# Fitting a nanobody to ribosomal protein uS15

The target is uS15, a protein of the bacterial small ribosomal subunit. The site of interest is an almost entirely helical surface that mixes hydrophobic, polar and charged side chains.

Target sequence: MVEKKTTNIAEKNNSKKDVKKNDSGSSEFQVTVFTKRIKTLTEHLKINKKDHNTRRGLMRLVGKRKKILSYLKGKSTDRYDSIIKSLGLRR

Starting nanobody: EVQLVESGGGLVQPGGSLRLSCAASGGTFNTIADGWFRQAPGKEREFVAAIIADGGDTAYADSVKGRFTISADNSKNTAYLQMNSLKPEDTAVYYCAKLDRSLKIDWGQGTLVTVSS

A model of the two together, with the target as the first chain:
């Protein structure tokens, strides 16, 4: 018989399984997408320098990418080094 | 809701080639990137390749760079993975994925690729 504590945790963990499943390899996927979008918005802002809404969005993307890269670096240095090299990101 | 169906998997000899397809239906107008992942028995699913819907920029895992090519045909809502110079280490279930604007990832069911003599 499933303990009350275990049952409640297991049921909520089933919902979080989808979130955890999305984390397997998803860090590289998200970093790649954010890096390309950051490049696009940066070029846009070179022409549209007063587009403050886009600038705010760019800053949010840079922050999200930084968080994911920090997570990846802590989880696996090899994966971190590989994606940094693949995308040409400097430190 | 986006539904993804992979095809093109199978058995191939080392040095051979396969082309995987990922046909998408439903809600695909929110897709901002297509991806391919793979999972070998007993291992975590790993990133293989991605292509950005806007501009078509690509990225690859180091282990497949130069051998695999991701592409997309937006008129057919289909992403492709061309796999050349296959090695036994490439044996895995391959999954396609779509990343939408809300950063939700939708996954296909997987197609098995076996590289063996």
């Amino acid at each position: 018989m499933v303990e009350k504590k275990t049952t409640n945790i297991a049921e909520k963990n089933n919902s979080k399984k989808d979130v955890k499943k999305n984390d397997s390899g998803s860090s590289e996927f998200q970093v790649t997408v954010f890096t390309k979008r950051i490049k696009t918005l940066t070029e846009h802002l070179k022409i549209n320098k007063k587009d403050h809404n886009t600038r705010r969005g760019l800053m949010r993307l840079v922050g999200k990418r930084k968080k994911i890269l920090s997570y990846l670096k802590g989880k696996s240095t090899d994966r971190y080094d590989s994606i940094i090299k693949s995308l040409g990101l400097r430190r | 809701e986006v539904q993804l169906v992979e095809s093109g998997g199978g058995l191939v000899q080392p040095g051979g080639s396969l082309r995987l397809s990922c046909a998408a239906s439903g809600g695909t107008f929110n897709t901002i990137a297509d991806g391919w992942f793979r999972q070998a028995p007993g291992k975590e699913r790993e990133f293989v390749a991605a292509i950005i819907a806007d501009g078509g920029d690509t990225a690859y895992a180091d282990s497949v760079k130069g051998r695999f090519t991701i592409s997309a045909d937006n008129s057919k809502n289909t992403a492709y993975l061309q796999m050349n110079s296959l090695k036994p280490e490439d044996t895995a279930v391959y999954y396609c994925a779509k990343l939408d604007r809300s950063l939700k990832i939708d996954w296909g069911q997987g197609t098995l690729v076996t590289v063996s003599s």

Residues are numbered sequentially along each chain, without an antibody numbering scheme. All structures and binding effects here are computed, not measured in a laboratory.

At the start, the binder's CDR loops place Ala33, Ala50 and Leu99 against target Phe29, and Ile32, Ile52 and Leu99 against target Val33. The binder's framework adds Phe37 and Phe47 around target Phe29. Each trial makes its swaps in the working design, the best so far, and is compared with it.

## Trial 1: G35N and D57L

What happens with G35N in CDR1 and D57L in CDR2? Computed binding goes down, and neither swap is kept. Binder Gly35 originally grazes target Phe29, while binder Asp57 rests against target Lys36. The variant cannot be placed reliably, and either swap could be responsible.

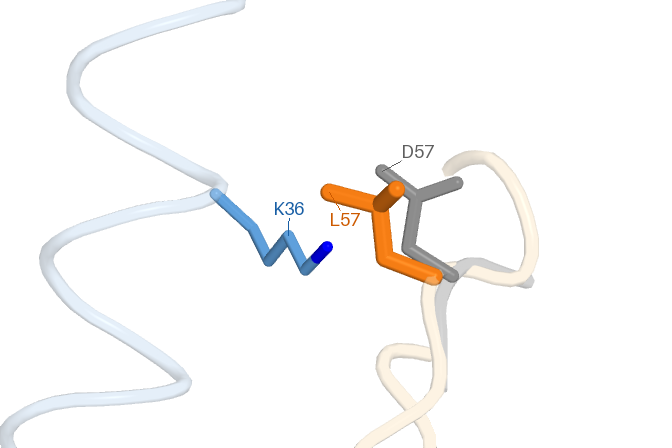
D57L beside target Lys36, overlaid on the earlier pose, with the old side chain gray, the new one orange and target residues blue. Here and below, any dashes link polar atoms that lie close in one sampled model; only those that persist from model to model count as bonds in the text.

## Trial 2: D34K

Does reversing a CDR1 charge with D34K matter? The variant scores about level with the working design, which stays. Both side chains only brush target Phe29, suggesting that this charge contributes little. A hydrogen bond appears between binder Glu44 and target Ser24, without evident benefit.

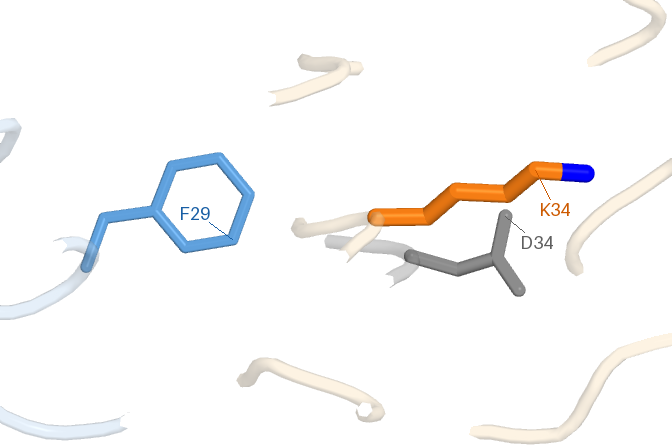
D34K with target Phe29.

## Trial 3: G35R and L103I

How about G35R in CDR1 with L103I in CDR3? The pair is predicted to destabilize the complex and is dropped. A long, charged arginine replaces the glycine near target Phe29, and the leucine lying against target Phe34 becomes beta-branched. With no dependable pose, the contacts cannot explain the loss.

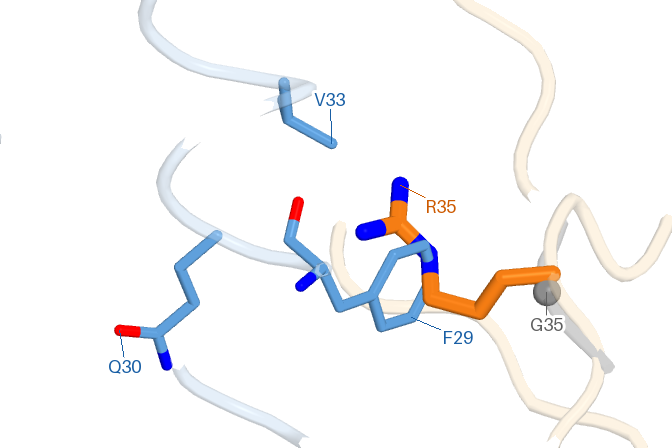
G35R overlaid on the earlier pose, with target Phe29, Gln30 and Val33.

## Trial 4: I32L

What does moving a methyl branch do, as I32L does in CDR1? Computed binding goes up, and Leu32 joins the working design. Isoleucine contacts target Val33, whereas leucine also reaches target Phe34 and Arg37. Its shape probably suits this patch better, including the nonpolar stem of the arginine.

The binder also shifts. Its Asp54 forms a salt bridge with target Arg37, and its Ala33 and Leu99 gain packing, while its Phe47 and Ala59 lose some. The benefit may therefore extend beyond the leucine's own contacts.

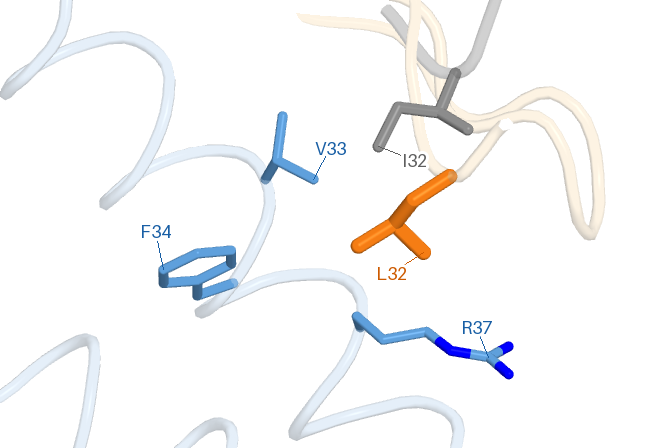
I32L with target Val33, Phe34 and Arg37.

## Trial 5: D54E

Does a longer acid in CDR2, D54E, make a difference? Predicted binding holds steady, so Asp54 remains. Either acid pairs with target Arg37, which suggests that the extra reach is unnecessary. Elsewhere, binder Glu44 and Ile105 gain contacts, while binder Ser102 loses its hydrogen bond to target Arg60.

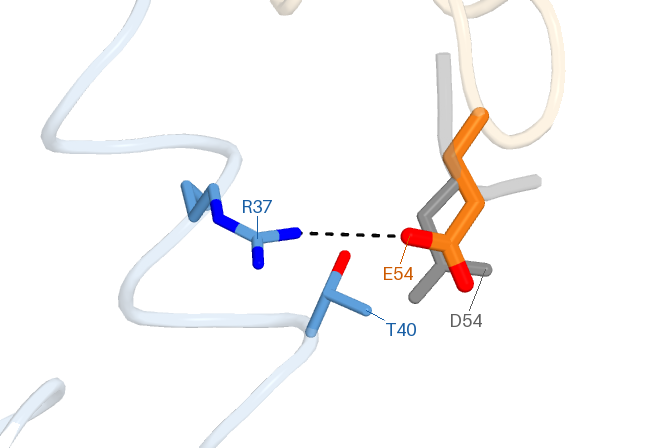
D54E with target Arg37 and Thr40.

## Trial 6: S102R

What follows from S102R in CDR3? It scores about the same and is not adopted. The backbone of binder Ser102 hydrogen-bonds to target Arg60, whereas the new arginine finds no lasting partner. That bond appears dispensable.

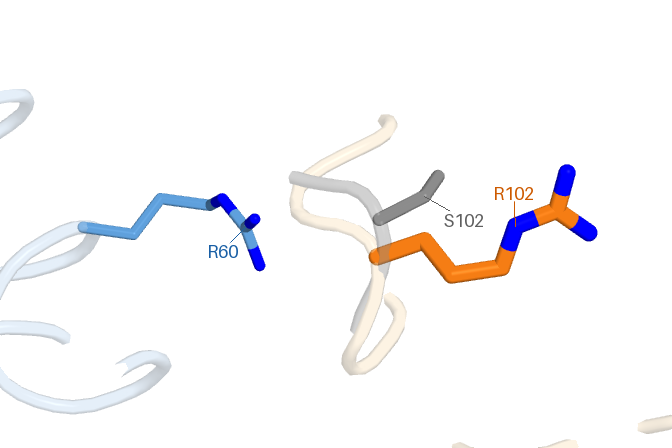
S102R with target Arg60.

## Trial 7: G35D

How does G35D fare alone in CDR1? It scores far below the working design and is discarded. Glycine makes only glancing contact with target Phe29, and the variant has no trustworthy pose. Aspartate may crowd the interface, bury a charge or disturb the nanobody's own structure.

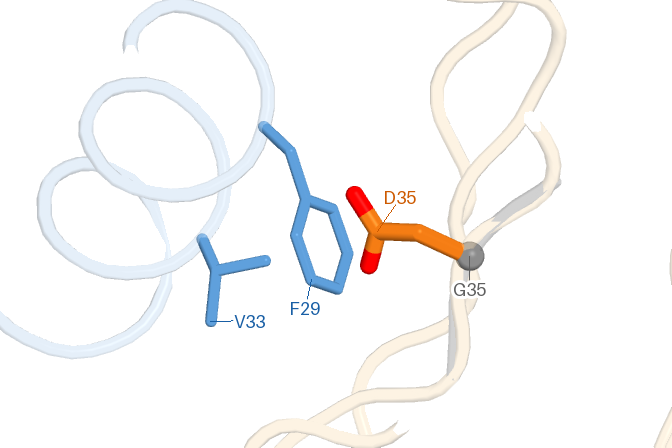
G35D overlaid on the earlier pose, with target Phe29 and Val33.

## Trial 8: L32F and G35S

What if CDR1 takes both L32F and G35S? Computed binding drops sharply, and the working design stands. A rigid ring replaces the leucine that fits against target Val33, Phe34 and Arg37, while serine adds a small polar group near target Phe29. The resulting placement is uncertain, and this trial cannot separate the two effects.

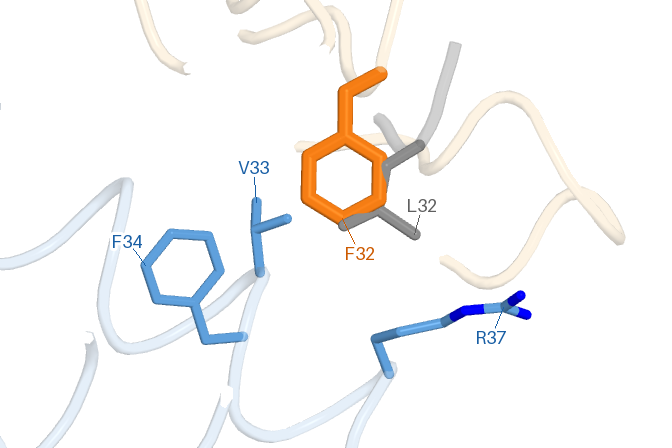
L32F with target Val33, Phe34 and Arg37.

## Trial 9: L32M and G35Y

And L32M with G35Y, at the same positions? These swaps are predicted to destabilize the complex greatly, so both are left behind. No reliable pose shows whether methionine preserves leucine's packing. Tyrosine's bulk near target Phe29 is a plausible cause, given the other Gly35 variants, but methionine may contribute.

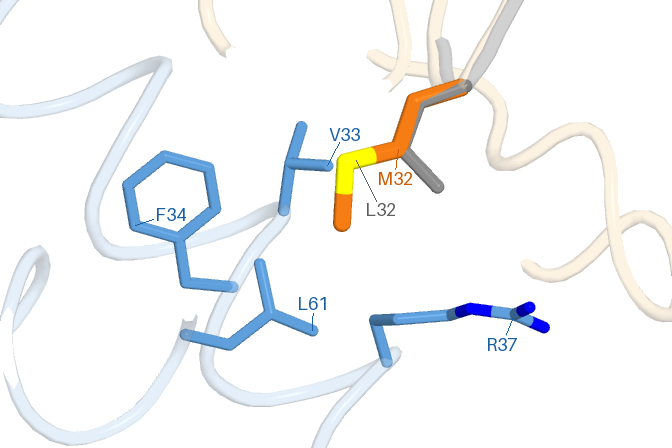
L32M overlaid on the earlier pose, with target Val33, Phe34, Arg37 and Leu61.

## Trial 10: L99G

What comes of removing a CDR3 side chain with L99G? The variant scores above the working design and replaces it. Leucine presses against target Phe29, Val33 and Phe34, while glycine merely skims the first two.

The pose moves, bringing binder Leu32, Phe47 and Ala50 against target Lys36, Glu28 and Thr32, respectively. Binder Asp54 loses its salt bridge, and binder Ile52 and Asp57 give up some packing. Perhaps removing bulk lets the surfaces settle together better: a side chain can make contacts and still hinder the overall fit.

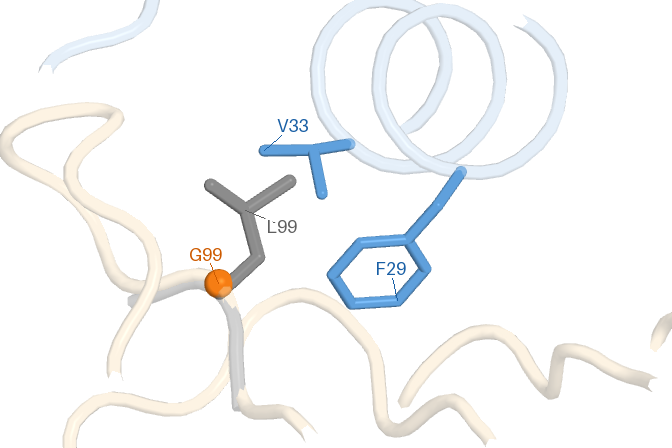
L99G with target Phe29 and Val33, the old binder overlaid on the new pose.

## Trial 11: I52E and D100S

Where do I52E in CDR2 and D100S in CDR3 lead? Together they are predicted to stabilize the complex, and both carry forward. Binder Ile52 lies against target Thr32 and Lys36. Glutamate keeps the Lys36 contact and adds a salt bridge to target Lys39, a sensible match for this basic stretch. Binder position 100 hardly meets target Val33 before or after. The bridge is an appealing explanation, but neither swap is tested alone.

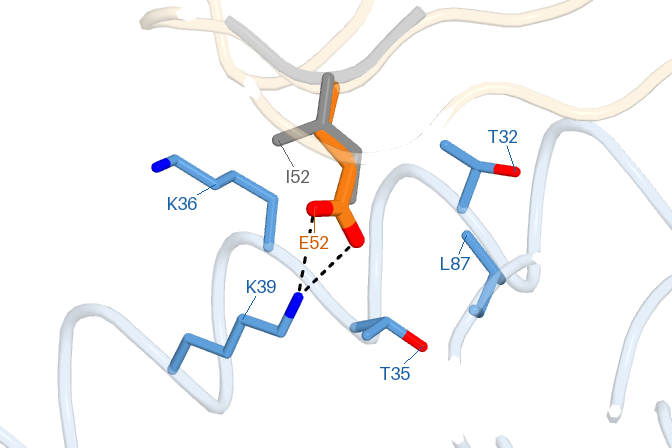
I52E with target Thr32, Thr35, Lys36, Lys39 and Leu87.

## Trial 12: E52D

What does shortening that acid with E52D do? Computed binding falls, so Glu52 stays. Aspartate still touches target Lys36 but loses the bridge to target Lys39, and binder Ala53 loses its backbone hydrogen bond to Lys36. A new bridge from binder Asp54 to target Lys36 apparently cannot compensate. Reach seems to matter here, since the charge is unchanged.

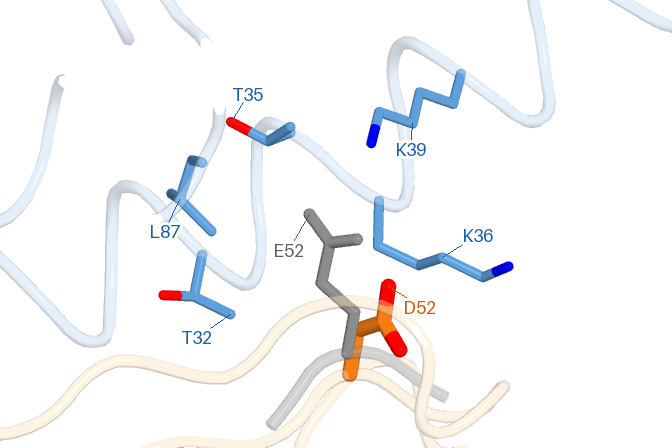
E52D with target residues including Lys36 and Lys39.

## Trial 13: A50D

How does the complex respond to A50D in CDR2? Predicted binding falls steeply, and alanine is retained. Its methyl group nestles against target Phe29 and Thr32. The variant has no dependable pose, but a carboxylate there would probably shed water without finding a compensating charge, and target Glu28 is nearby.

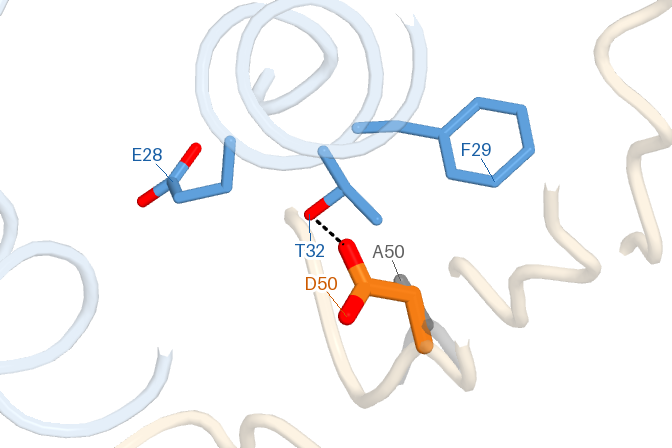
A50D with target Glu28, Phe29 and Thr32.

## Trial 14: T58L

What about T58L, also in CDR2? Computed binding is essentially unchanged, and Thr58 remains. Both residues sit at the very edge of contact with target Ser86, so the added hydrophobic surface probably has little to cover.

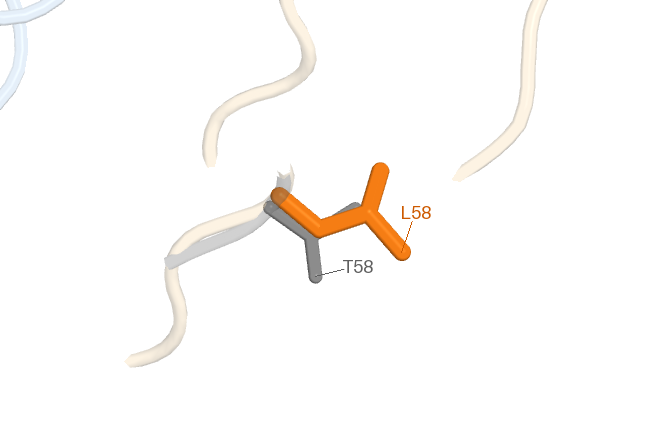
T58L, with no target residue close enough to draw.

## Trial 15: I105R

What is the effect of I105R in CDR3? It scores far below the working design and is set aside. Like isoleucine, arginine contacts target Phe29, and it adds a hydrogen bond to target Ser26. However, the pose shifts, separating binder Ala33, Phe37 and Glu44 from target Phe29, Ser26 and Ser24, respectively. The new bond seems a poor trade for that disruption and for a charge beside an aromatic patch.

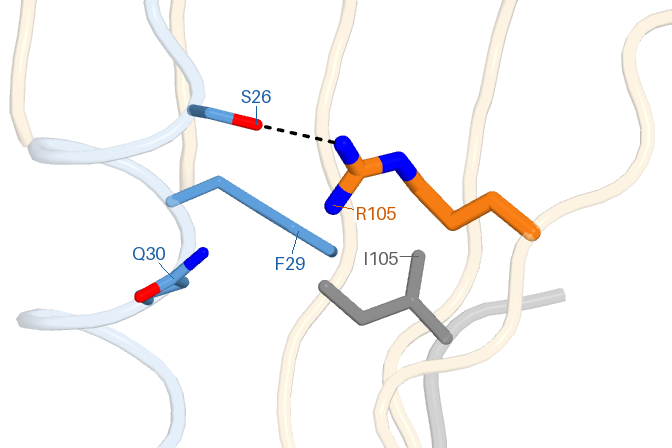
I105R with target Ser26, Phe29 and Gln30.

## Trial 16: L103F

How does an aromatic ring in CDR3, L103F, fare? The swap is predicted to stabilize the complex and enters the working design. Leucine contacts target Phe34, while phenylalanine spreads across target Val33, Phe34, Arg37 and Leu61. The broad ring likely covers nonpolar surface that leucine leaves open.

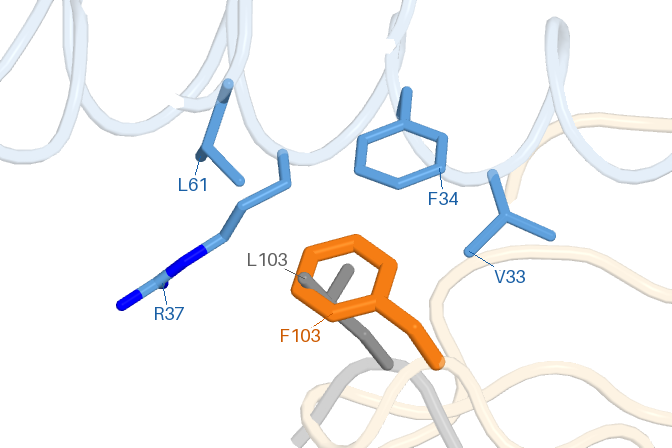
L103F with target Val33, Phe34, Arg37 and Leu61.

## Trial 17: G35A

What does a single added methyl, G35A, do in CDR1? Computed binding goes far down, and glycine stays. Its light touch on target Phe29 gives way to a complex that cannot be modelled with confidence. Since even alanine is costly, lack of room or a need for glycine's backbone freedom fits this position's variants better than charge does.

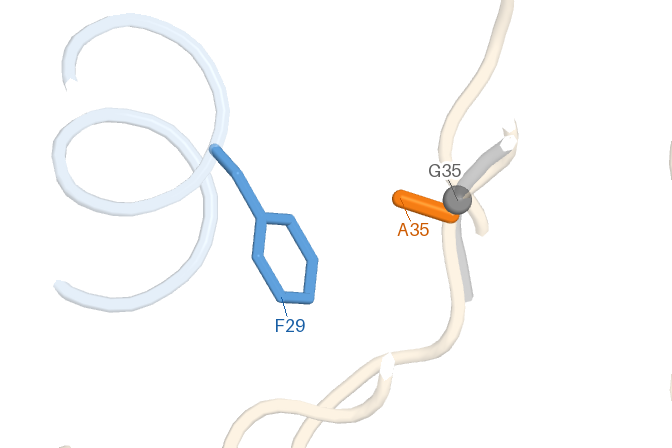
G35A with target Phe29.

## Trial 18: L32F

What happens with L32F by itself in CDR1? It is predicted to destabilize the complex severely, so Leu32 is kept. Both side chains contact target Val33, Lys36 and Arg37, although binder Arg101 loses its packing against Arg37. The ring may fit awkwardly, but the contacts do not explain so large a loss.

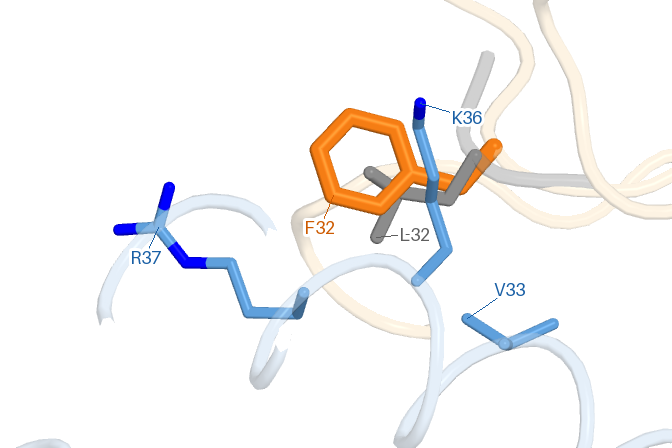
L32F with target Val33, Lys36 and Arg37.

## The final design and what uS15 wants

The best design comes from trial 16 and carries I32L, I52E, L99G, D100S and L103F. It scores far above the start, and its interface is predicted with confidence.

Final nanobody: EVQLVESGGGLVQPGGSLRLSCAASGGTFNTLADGWFRQAPGKEREFVAAIEADGGDTAYADSVKGRFTISADNSKNTAYLQMNSLKPEDTAVYYCAKGSRSFKIDWGQGTLVTVSS

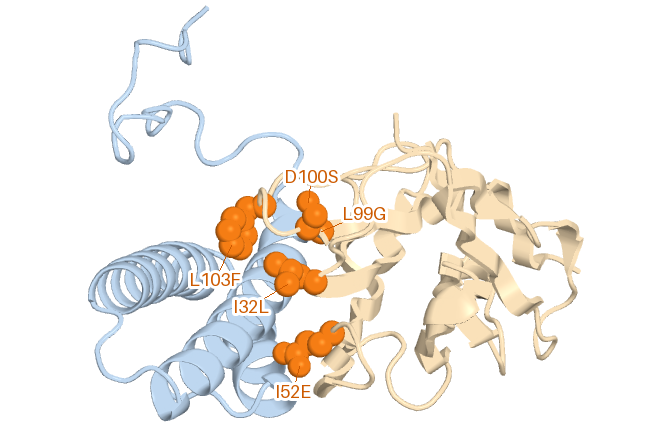
The final complex, with the target pale blue, the binder pale orange and side chains that differ from the start as orange spheres.

The predictions favor a nonpolar surround for target Phe29, supplied by binder Ala33, Phe37, Phe47, Ala50, Ala97 and Ile105. Around target Val33 and Arg37, they prefer leucine at binder position 32 and phenylalanine at 103. At binder position 52, they favor glutamate, which is long enough to reach target Lys39.

Small residues matter too: glycine is preferred at binder position 35 over everything tried, and at 99 over leucine. The swaps tested at binder positions 34, 54, 58 and 102 make little predicted difference. The computed results argue against giving the binder a side chain at 35, phenylalanine at 32, a shorter acid at 52, or a charge beside target Phe29 through Asp50 or Arg105.